Side-chain swaps in a minibinder against a Ligilactobacillus IrrE N-terminal-like domain-containing protein

Target sequence, possibly a single domain of the protein: MERIFQTIDHLKARNAAYDPITLCKHLDIDILHLELGDILGFKTNFYGVSLIYVNQLLSPATARFIVAHELGHILLHQGIQPLFTQYLAHDHFISQFENEANQFAIILLLCNYYLTYRYEEAPEQLMEQIGLPTELRPLFLDTFEQLVENKQRLLHLLT

Starting 63-residue minibinder: FLTLDEALAEAEAIIAVKVADVRRNVGEEDAPRVIRRVVKEVVIKMAKLGVRDDKESKRVEAQ

Predicted structure:
Amino acid sequence: MERIFQTIDHLKARNAAYDPITLCKHLDIDILHLELGDILGFKTNFYGVSLIYVNQLLSPATARFIVAHELGHILLHQGIQPLFTQYLAHDHFISQFENEANQFAIILLLCNYYLTYRYEEAPEQLMEQIGLPTELRPLFLDTFEQLVENKQRLLHLLT
Amino acid sequence: FLTLDEALAEAEAIIAVKVADVRRNVGEEDAPRVIRRVVKEVVIKMAKLGVRDDKESKRVEAQ
């Protein structure tokens, strides 16, 4: 979790923003809304050019979550190849990278929410506000509990 | 129509050829900007050709 905090702190210091779409603009990362079937989103990097692809059928809130998730991969998991994922057969190793990207998205979007609104909501409303995919509810609750235990660190990101 | 993996592999092959050409014909100062444009153009074109939806669990972590 400390890598996530340091990365988000660095992003704010350089970009004065937590909104993932604004951050992508500042980082020269293009976002494409495409017809992707059952795929929610993914990213590519070709010759240093980073692109994020988002399923055009997603709500604006969920699309923002997917952008934040893919941004997490770009910033934290540089060098992970698509073929690498295929060879490792998807199991708990792949889940570690996905969980880290999901926690990055959750924390980034909570920071964006708290800078925009000073009102603290129940976890259920926060999940809706950040566009959290339903299957990630357990990870959100765990991440939220860890943030409460590290409240001073979170307050530092908001200042 | 191609699978996502096939489409990305084809895009990478096309991009590699075009980047090599850019590096030969465009000055070092302008090459990064031209490469960015070329990559985006190829990827958008490949995405618009359509991607078969036969993935089962590669949604967010596909790439």

The site lay on the target's strands and neighbouring loops, where aromatic and aliphatic side chains sat alongside acidic D28, D30 and D38. From binder helix 1, L4 and L8 rested on target F42, while E12, I15 and V19 ran along target F46 and Y47. From helix 2, R36 and K40 formed salt bridges with target D30, and V39, V43 and A47 lay against the strands.

Nothing here was measured: the structures were predicted, and every outcome was inferred from them. Each variant was made from the running best and compared with it.

1. K58->T, in helix 2, ranked about level with the starting design. The lysine had no consistent target partner, and the threonine only grazed target I39. The binder's pose shifted, but there seemed to be little contact here to lose or gain, and K58 stayed.

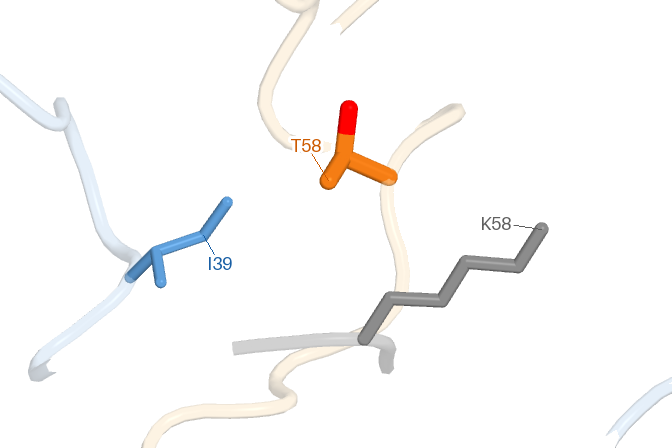
K58->T with the old binder laid onto the new pose, showing the old side chain in gray, the new one in orange and target I39 in blue. In every panel, a dashed line is a polar contact in that particular model; some don't hold up in repeat predictions, and the text doesn't count them.

2. L4->M, in helix 1, ranked far higher and became the running best. Leucine had rested on target F42, whereas methionine lay against target I39 and T85 in a shifted pose. Binder D5 also gained a hydrogen bond to the backbone of target F84, and binder R36 a salt bridge with target D28. The longer, unbranched side chain may have let the whole binder settle more comfortably.

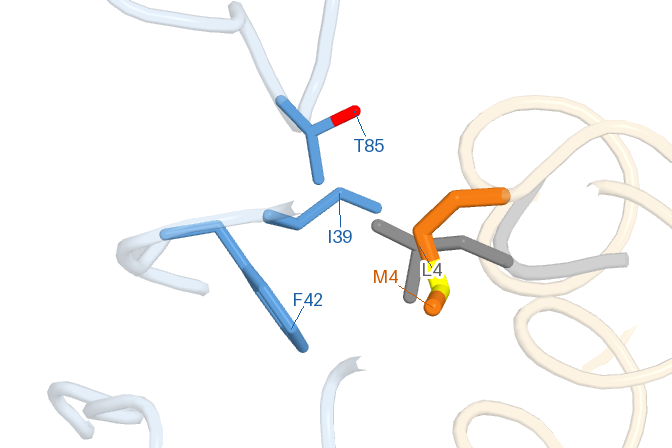
L4->M beside target I39, F42 and T85.

3. With A16->G, in helix 1, the design ranked far lower. Alanine had touched target Y47, but the variant could not be placed reliably on the target, so its contacts are unknown. Glycine removes the methyl group and also tends to destabilize helices, and either effect could have mattered. A16 was kept.

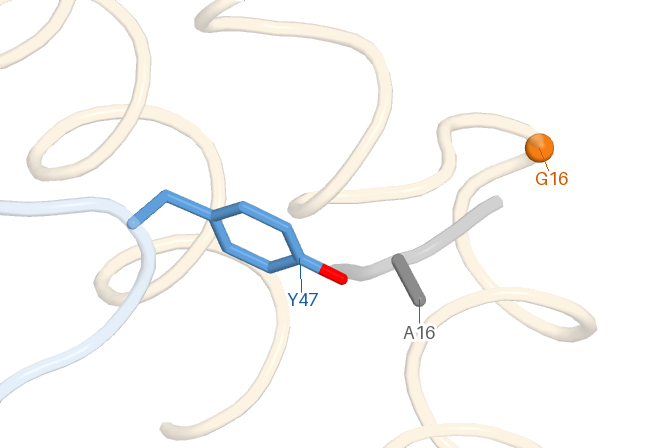
A16->G near target Y47, with the variant laid onto the earlier design's pose.

4. L8->V, in helix 1, came out far lower than the running best and was dropped. Leucine had sat against target F42 and F84, while valine met target F46 and L83 in an altered pose. Binder M4 lost target T85, and binder D5 lost its hydrogen bond to the target F84 backbone. Valine was probably too short to fill the space beside the F42 ring.

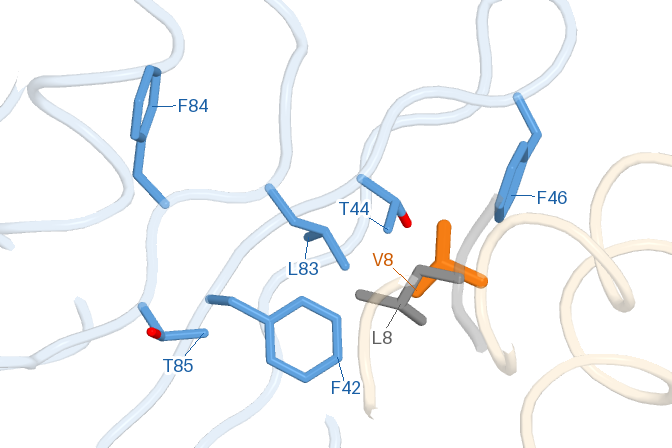
L8->V among target F42, T44, F46, L83, F84 and T85.

5. L8->I left the ranking about where it was, so leucine stayed. Isoleucine exchanged target F84 for F46 but, unlike valine, still reached target F42. Both replacements are beta-branched, which suggests that valine's problem was size. The M4 and D5 contacts lost with valine disappeared here too, so those losses alone are unlikely to explain its fall.

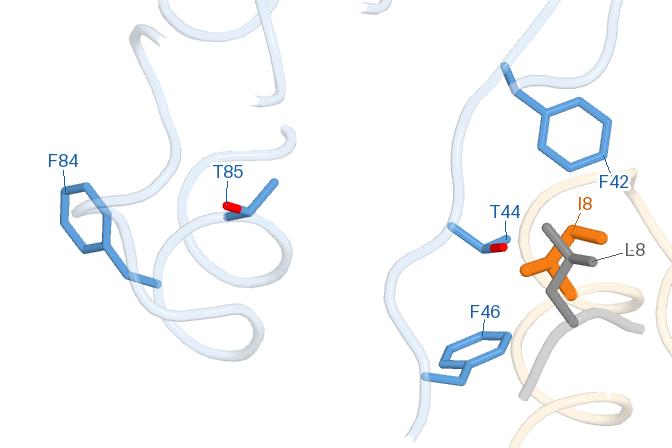
L8->I with target F42, T44, F46, F84 and T85.

6. The R36->H variant, altered in helix 2, ranked lower. Arginine had formed salt bridges with target D28 and D30 and a hydrogen bond to the D28 backbone. Histidine still touched target V49 and hydrogen-bonded to D30, but those bridges went, as did the one from binder K40 to D30. A shorter, mostly neutral side chain seems a poorer match for this acidic patch, and R36 remained.

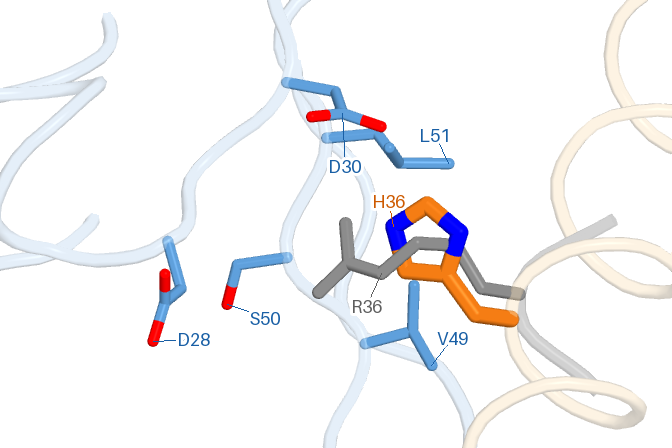
R36->H near target D28, D30, V49, S50 and L51.

7. V19->F, in helix 1, sent the design far lower in the ranking. Both side chains contacted target Y47, but with phenylalanine the pose moved, parting binder V39 from target V49 and binder M4 from target T85. The ring may have been too bulky to fit without displacing the rest of the interface. The swap was not kept.

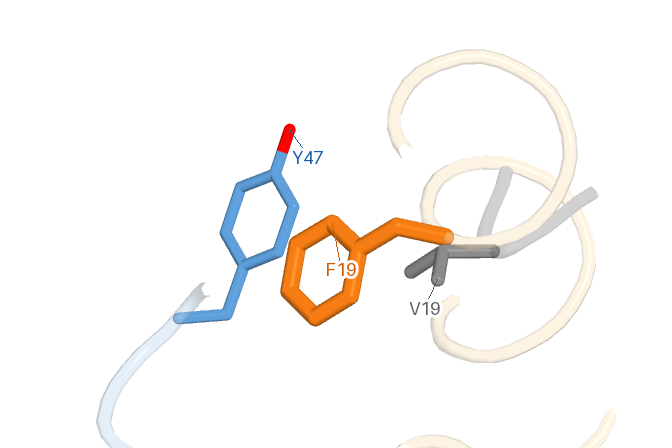
V19->F next to target Y47.

8. M4->R ranked far lower, leaving methionine in place. Arginine kept the contact with target I39 and traded target T85 for F42, while the pose shifted and binder D5 lost its hydrogen bond to the target F84 backbone. Arginine is also long and flexible, so reach alone was apparently not enough. Its charged tip probably suited these nonpolar neighbours poorly.

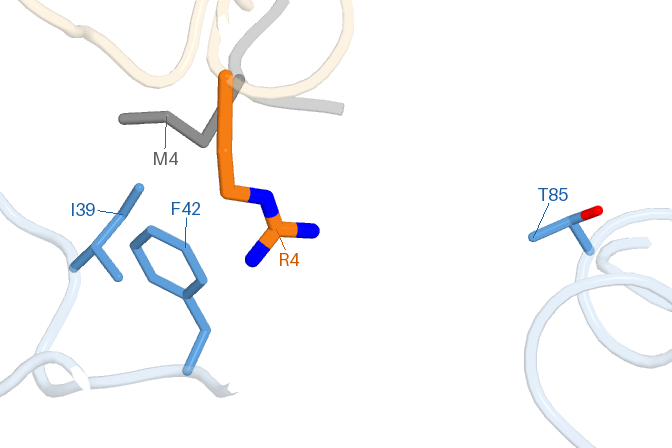
M4->R beside target I39, F42 and T85.

9. With I44->T, in helix 2, the design ranked higher and became the running best. Isoleucine had leaned on target L32 and L34. Threonine kept L34 and hydrogen-bonded to target Y53 through both its side chain and its backbone. Nearby, binder K40 took up the contact with target L32, and binder A47 reached target F42. The likely benefit was giving the tyrosine a polar partner while preserving some nonpolar contact.

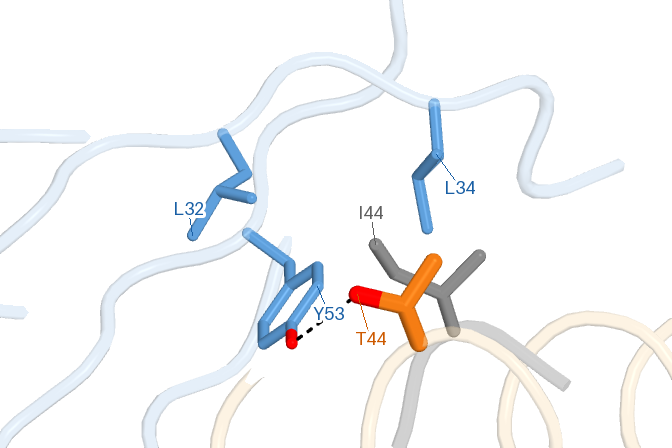
I44->T with target L32, L34 and Y53.

10. E12->K, in helix 1, made no real difference to the rank and was not carried forward. Glutamate and lysine both lay against target F46. That contact presumably used the hydrocarbon stem common to both, with the terminal charge mattering little.

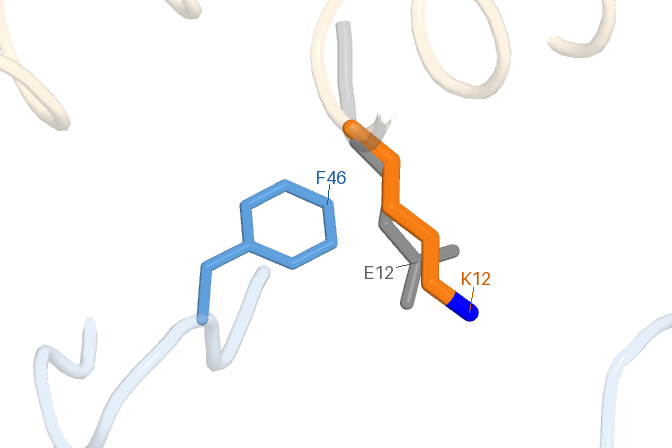
E12->K beside target F46.

11. V51->S, in helix 2, roughly tied with the running best. Serine preserved valine's contact with target L36 and added a hydrogen bond to the backbone of target E35. A new hydrogen bond often just replaces one to water, which may be why this one brought no clear gain. V51 stayed.

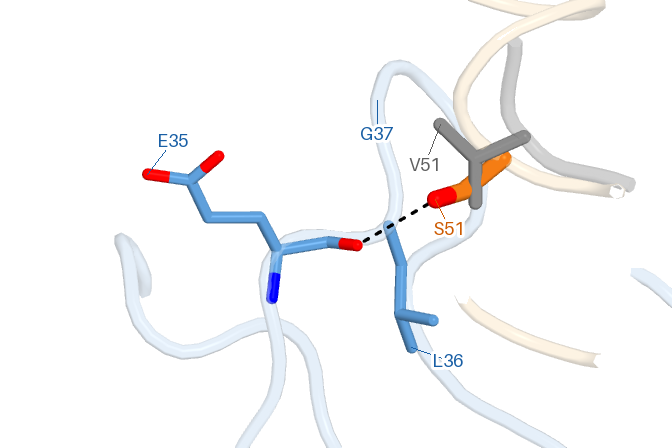
V51->S alongside target E35, L36 and G37.

12. The I15->Y variant, altered in helix 1, ranked far lower and was set aside. Isoleucine had contacted both target F46 and Y47, but tyrosine held only F46. Binder V39 and V43 also lost their contacts with F46. The larger ring probably disturbed the way the two helices closed around that target residue.

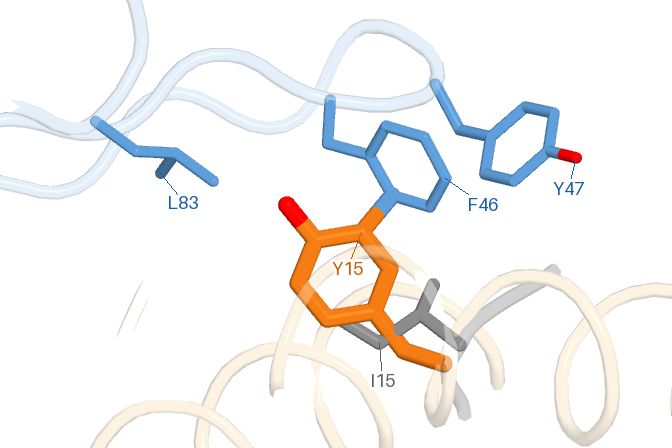
I15->Y near target F46, Y47 and L83.

13. S57->R, in helix 2, ranked higher, joining M4 and T44 in the running best. Neither serine nor arginine made a lasting contact with the target, so the contacts do not explain the gain. Arginine's greater helix propensity or a longer-range charge effect is possible, but both are guesses.

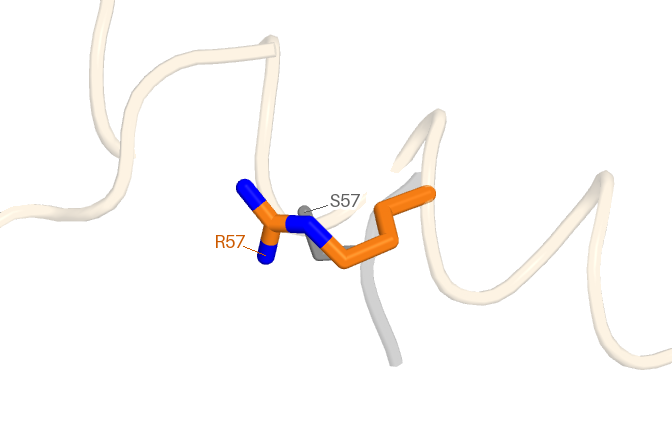
S57->R with the old binder laid onto the new pose and no target residue close enough to be drawn.

14. E12->K, this time with R57 present, ranked about the same as the running best. Either side chain again rested on target F46. Elsewhere, binder D54 came near the like-charged target D38 and binder M4 lost target F42, with no evident net cost. E12 was retained.

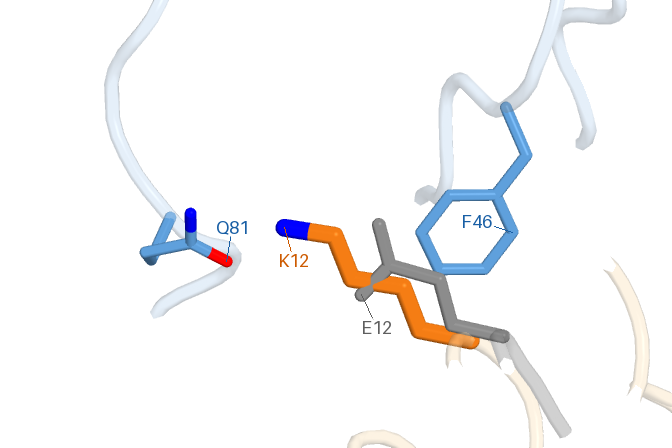
E12->K with target F46 and Q81.

15. I15->F placed the design far lower, and isoleucine stayed. Phenylalanine touched target F46 and Y47 just as isoleucine had. Binder M4 lost target F42, but that had been harmless in the previous variant, so the contacts offer little explanation. Since tyrosine fared similarly, aromatic bulk or shape is a likelier problem at this position than tyrosine's hydroxyl.

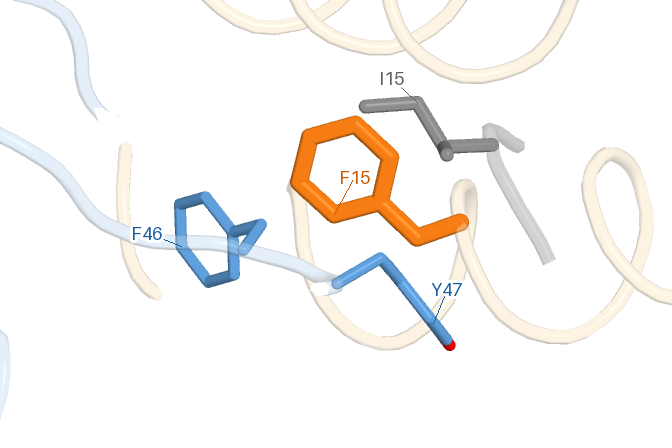
I15->F beside target F46 and Y47.

16. After E12->G, the rank was essentially unchanged. Glutamate had lain against target F46, which glycine hardly reached. Together with the lysine variants, this suggests that the side chain contributed little despite sitting at the interface. It also shows that helix 1 tolerated glycine here far better than at position 16. The swap was not adopted.

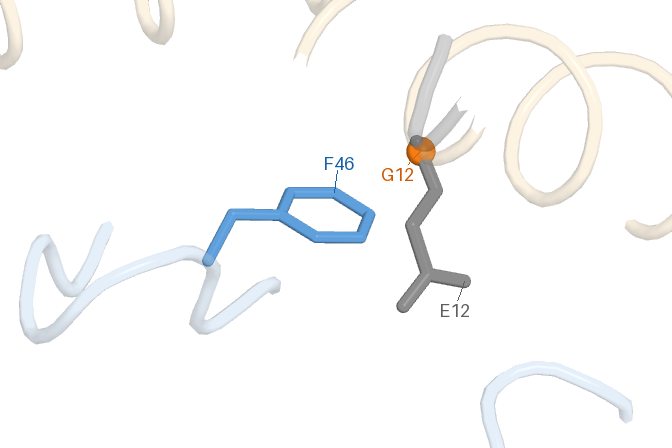
E12->G next to target F46.

17. D5->E, in helix 1, ranked on a par with the running best. Aspartate had rested on target F84, whereas glutamate only brushed target L83. The contact from this position to F84 therefore looked dispensable, though the longer acid offered no advantage and D5 stayed.

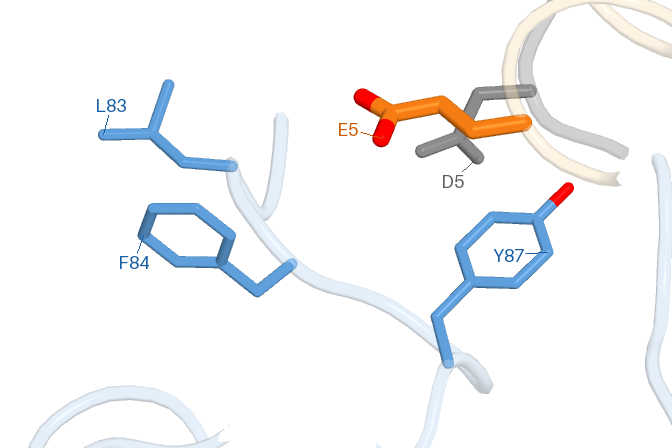
D5->E near target L83, F84 and Y87.

18. K48->E, in helix 2, moved the design neither clearly higher nor lower. Lysine had skimmed target L34, and glutamate sat more fully against it. Leucine offers no charged partner to either, which may explain why reversing the charge mattered so little. K48 was kept.

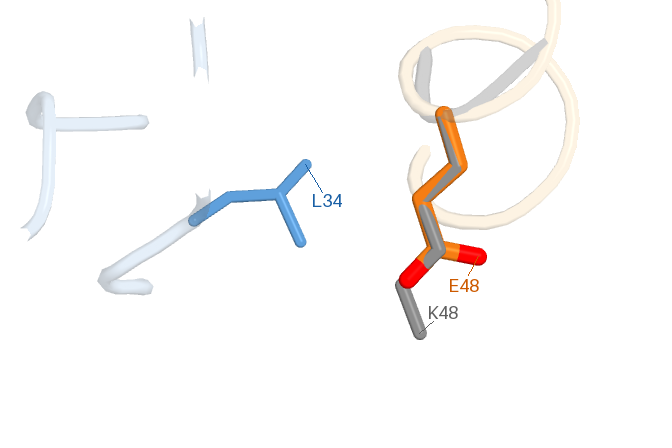
K48->E beside target L34.

19. The V43->I variant, altered in helix 2, held about the same rank. Valine had contacted target F46, L51 and Y53, and isoleucine exchanged L51 for target T44. The backbone of binder K40 gained a hydrogen bond to target Y53, while binder I15 and V39 lost target F46. Gains and losses may have cancelled, and V43 remained.

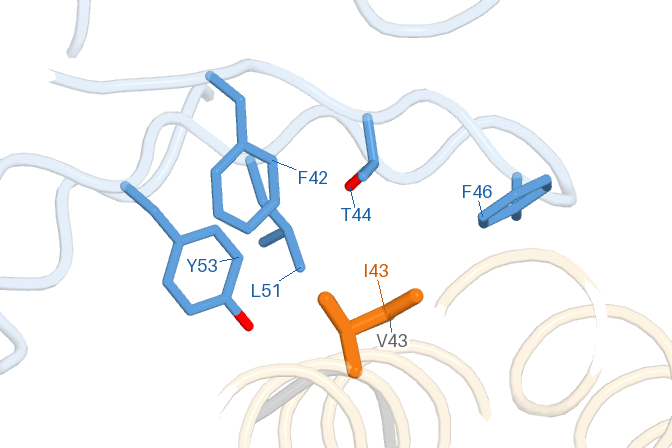
V43->I among target F42, T44, F46, L51 and Y53.

The best design overall carried L4->M, I44->T and S57->R. It ranked far higher than the start, and its interface was predicted with confidence.

Final sequence: FLTMDEALAEAEAIIAVKVADVRRNVGEEDAPRVIRRVVKEVVTKMAKLGVRDDKERKRVEAQ

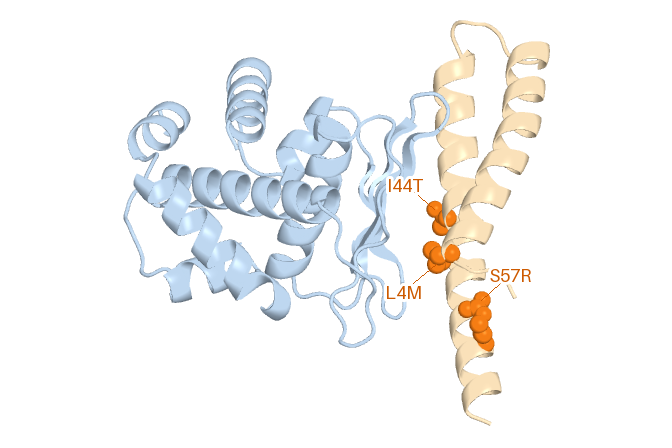
The whole final complex, with the target in pale blue, the binder in pale orange and the side chains that differ from the start as orange spheres.

On binder helix 1, the predictions favored nonpolar side chains sized to fit the target's aromatic surface. Methionine was the best of those tried at position 4, where it ended up against target I39, F42 and F84. Position 8 needed leucine or isoleucine, both of which reached target F42. Around target F46 and Y47, the preferred binder residues were aliphatic I15, A16 and V19.

On helix 2, the predictions favored arginine at position 36, facing target D28 and D30, and threonine at position 44, hydrogen-bonding to target Y53. Binder K40 also paired with target D30, while binder V39, V43 and A47 covered the nonpolar face of the strands, although of these only V43 was varied. Arginine was preferred to serine at position 57 for no visible reason. The final model also paired binder K55 with target E35 and binder K58 with target D38, but no variant isolated the value of those bridges.

For predicted binding, the swaps to avoid were aromatic rings at binder positions 15 and 19, glycine at 16, valine at 8, arginine at 4 and histidine at 36. Positions 5, 12, 43, 48, 51 and 58 tolerated the swaps tried, and an added contact or hydrogen bond did not by itself make a design rank higher.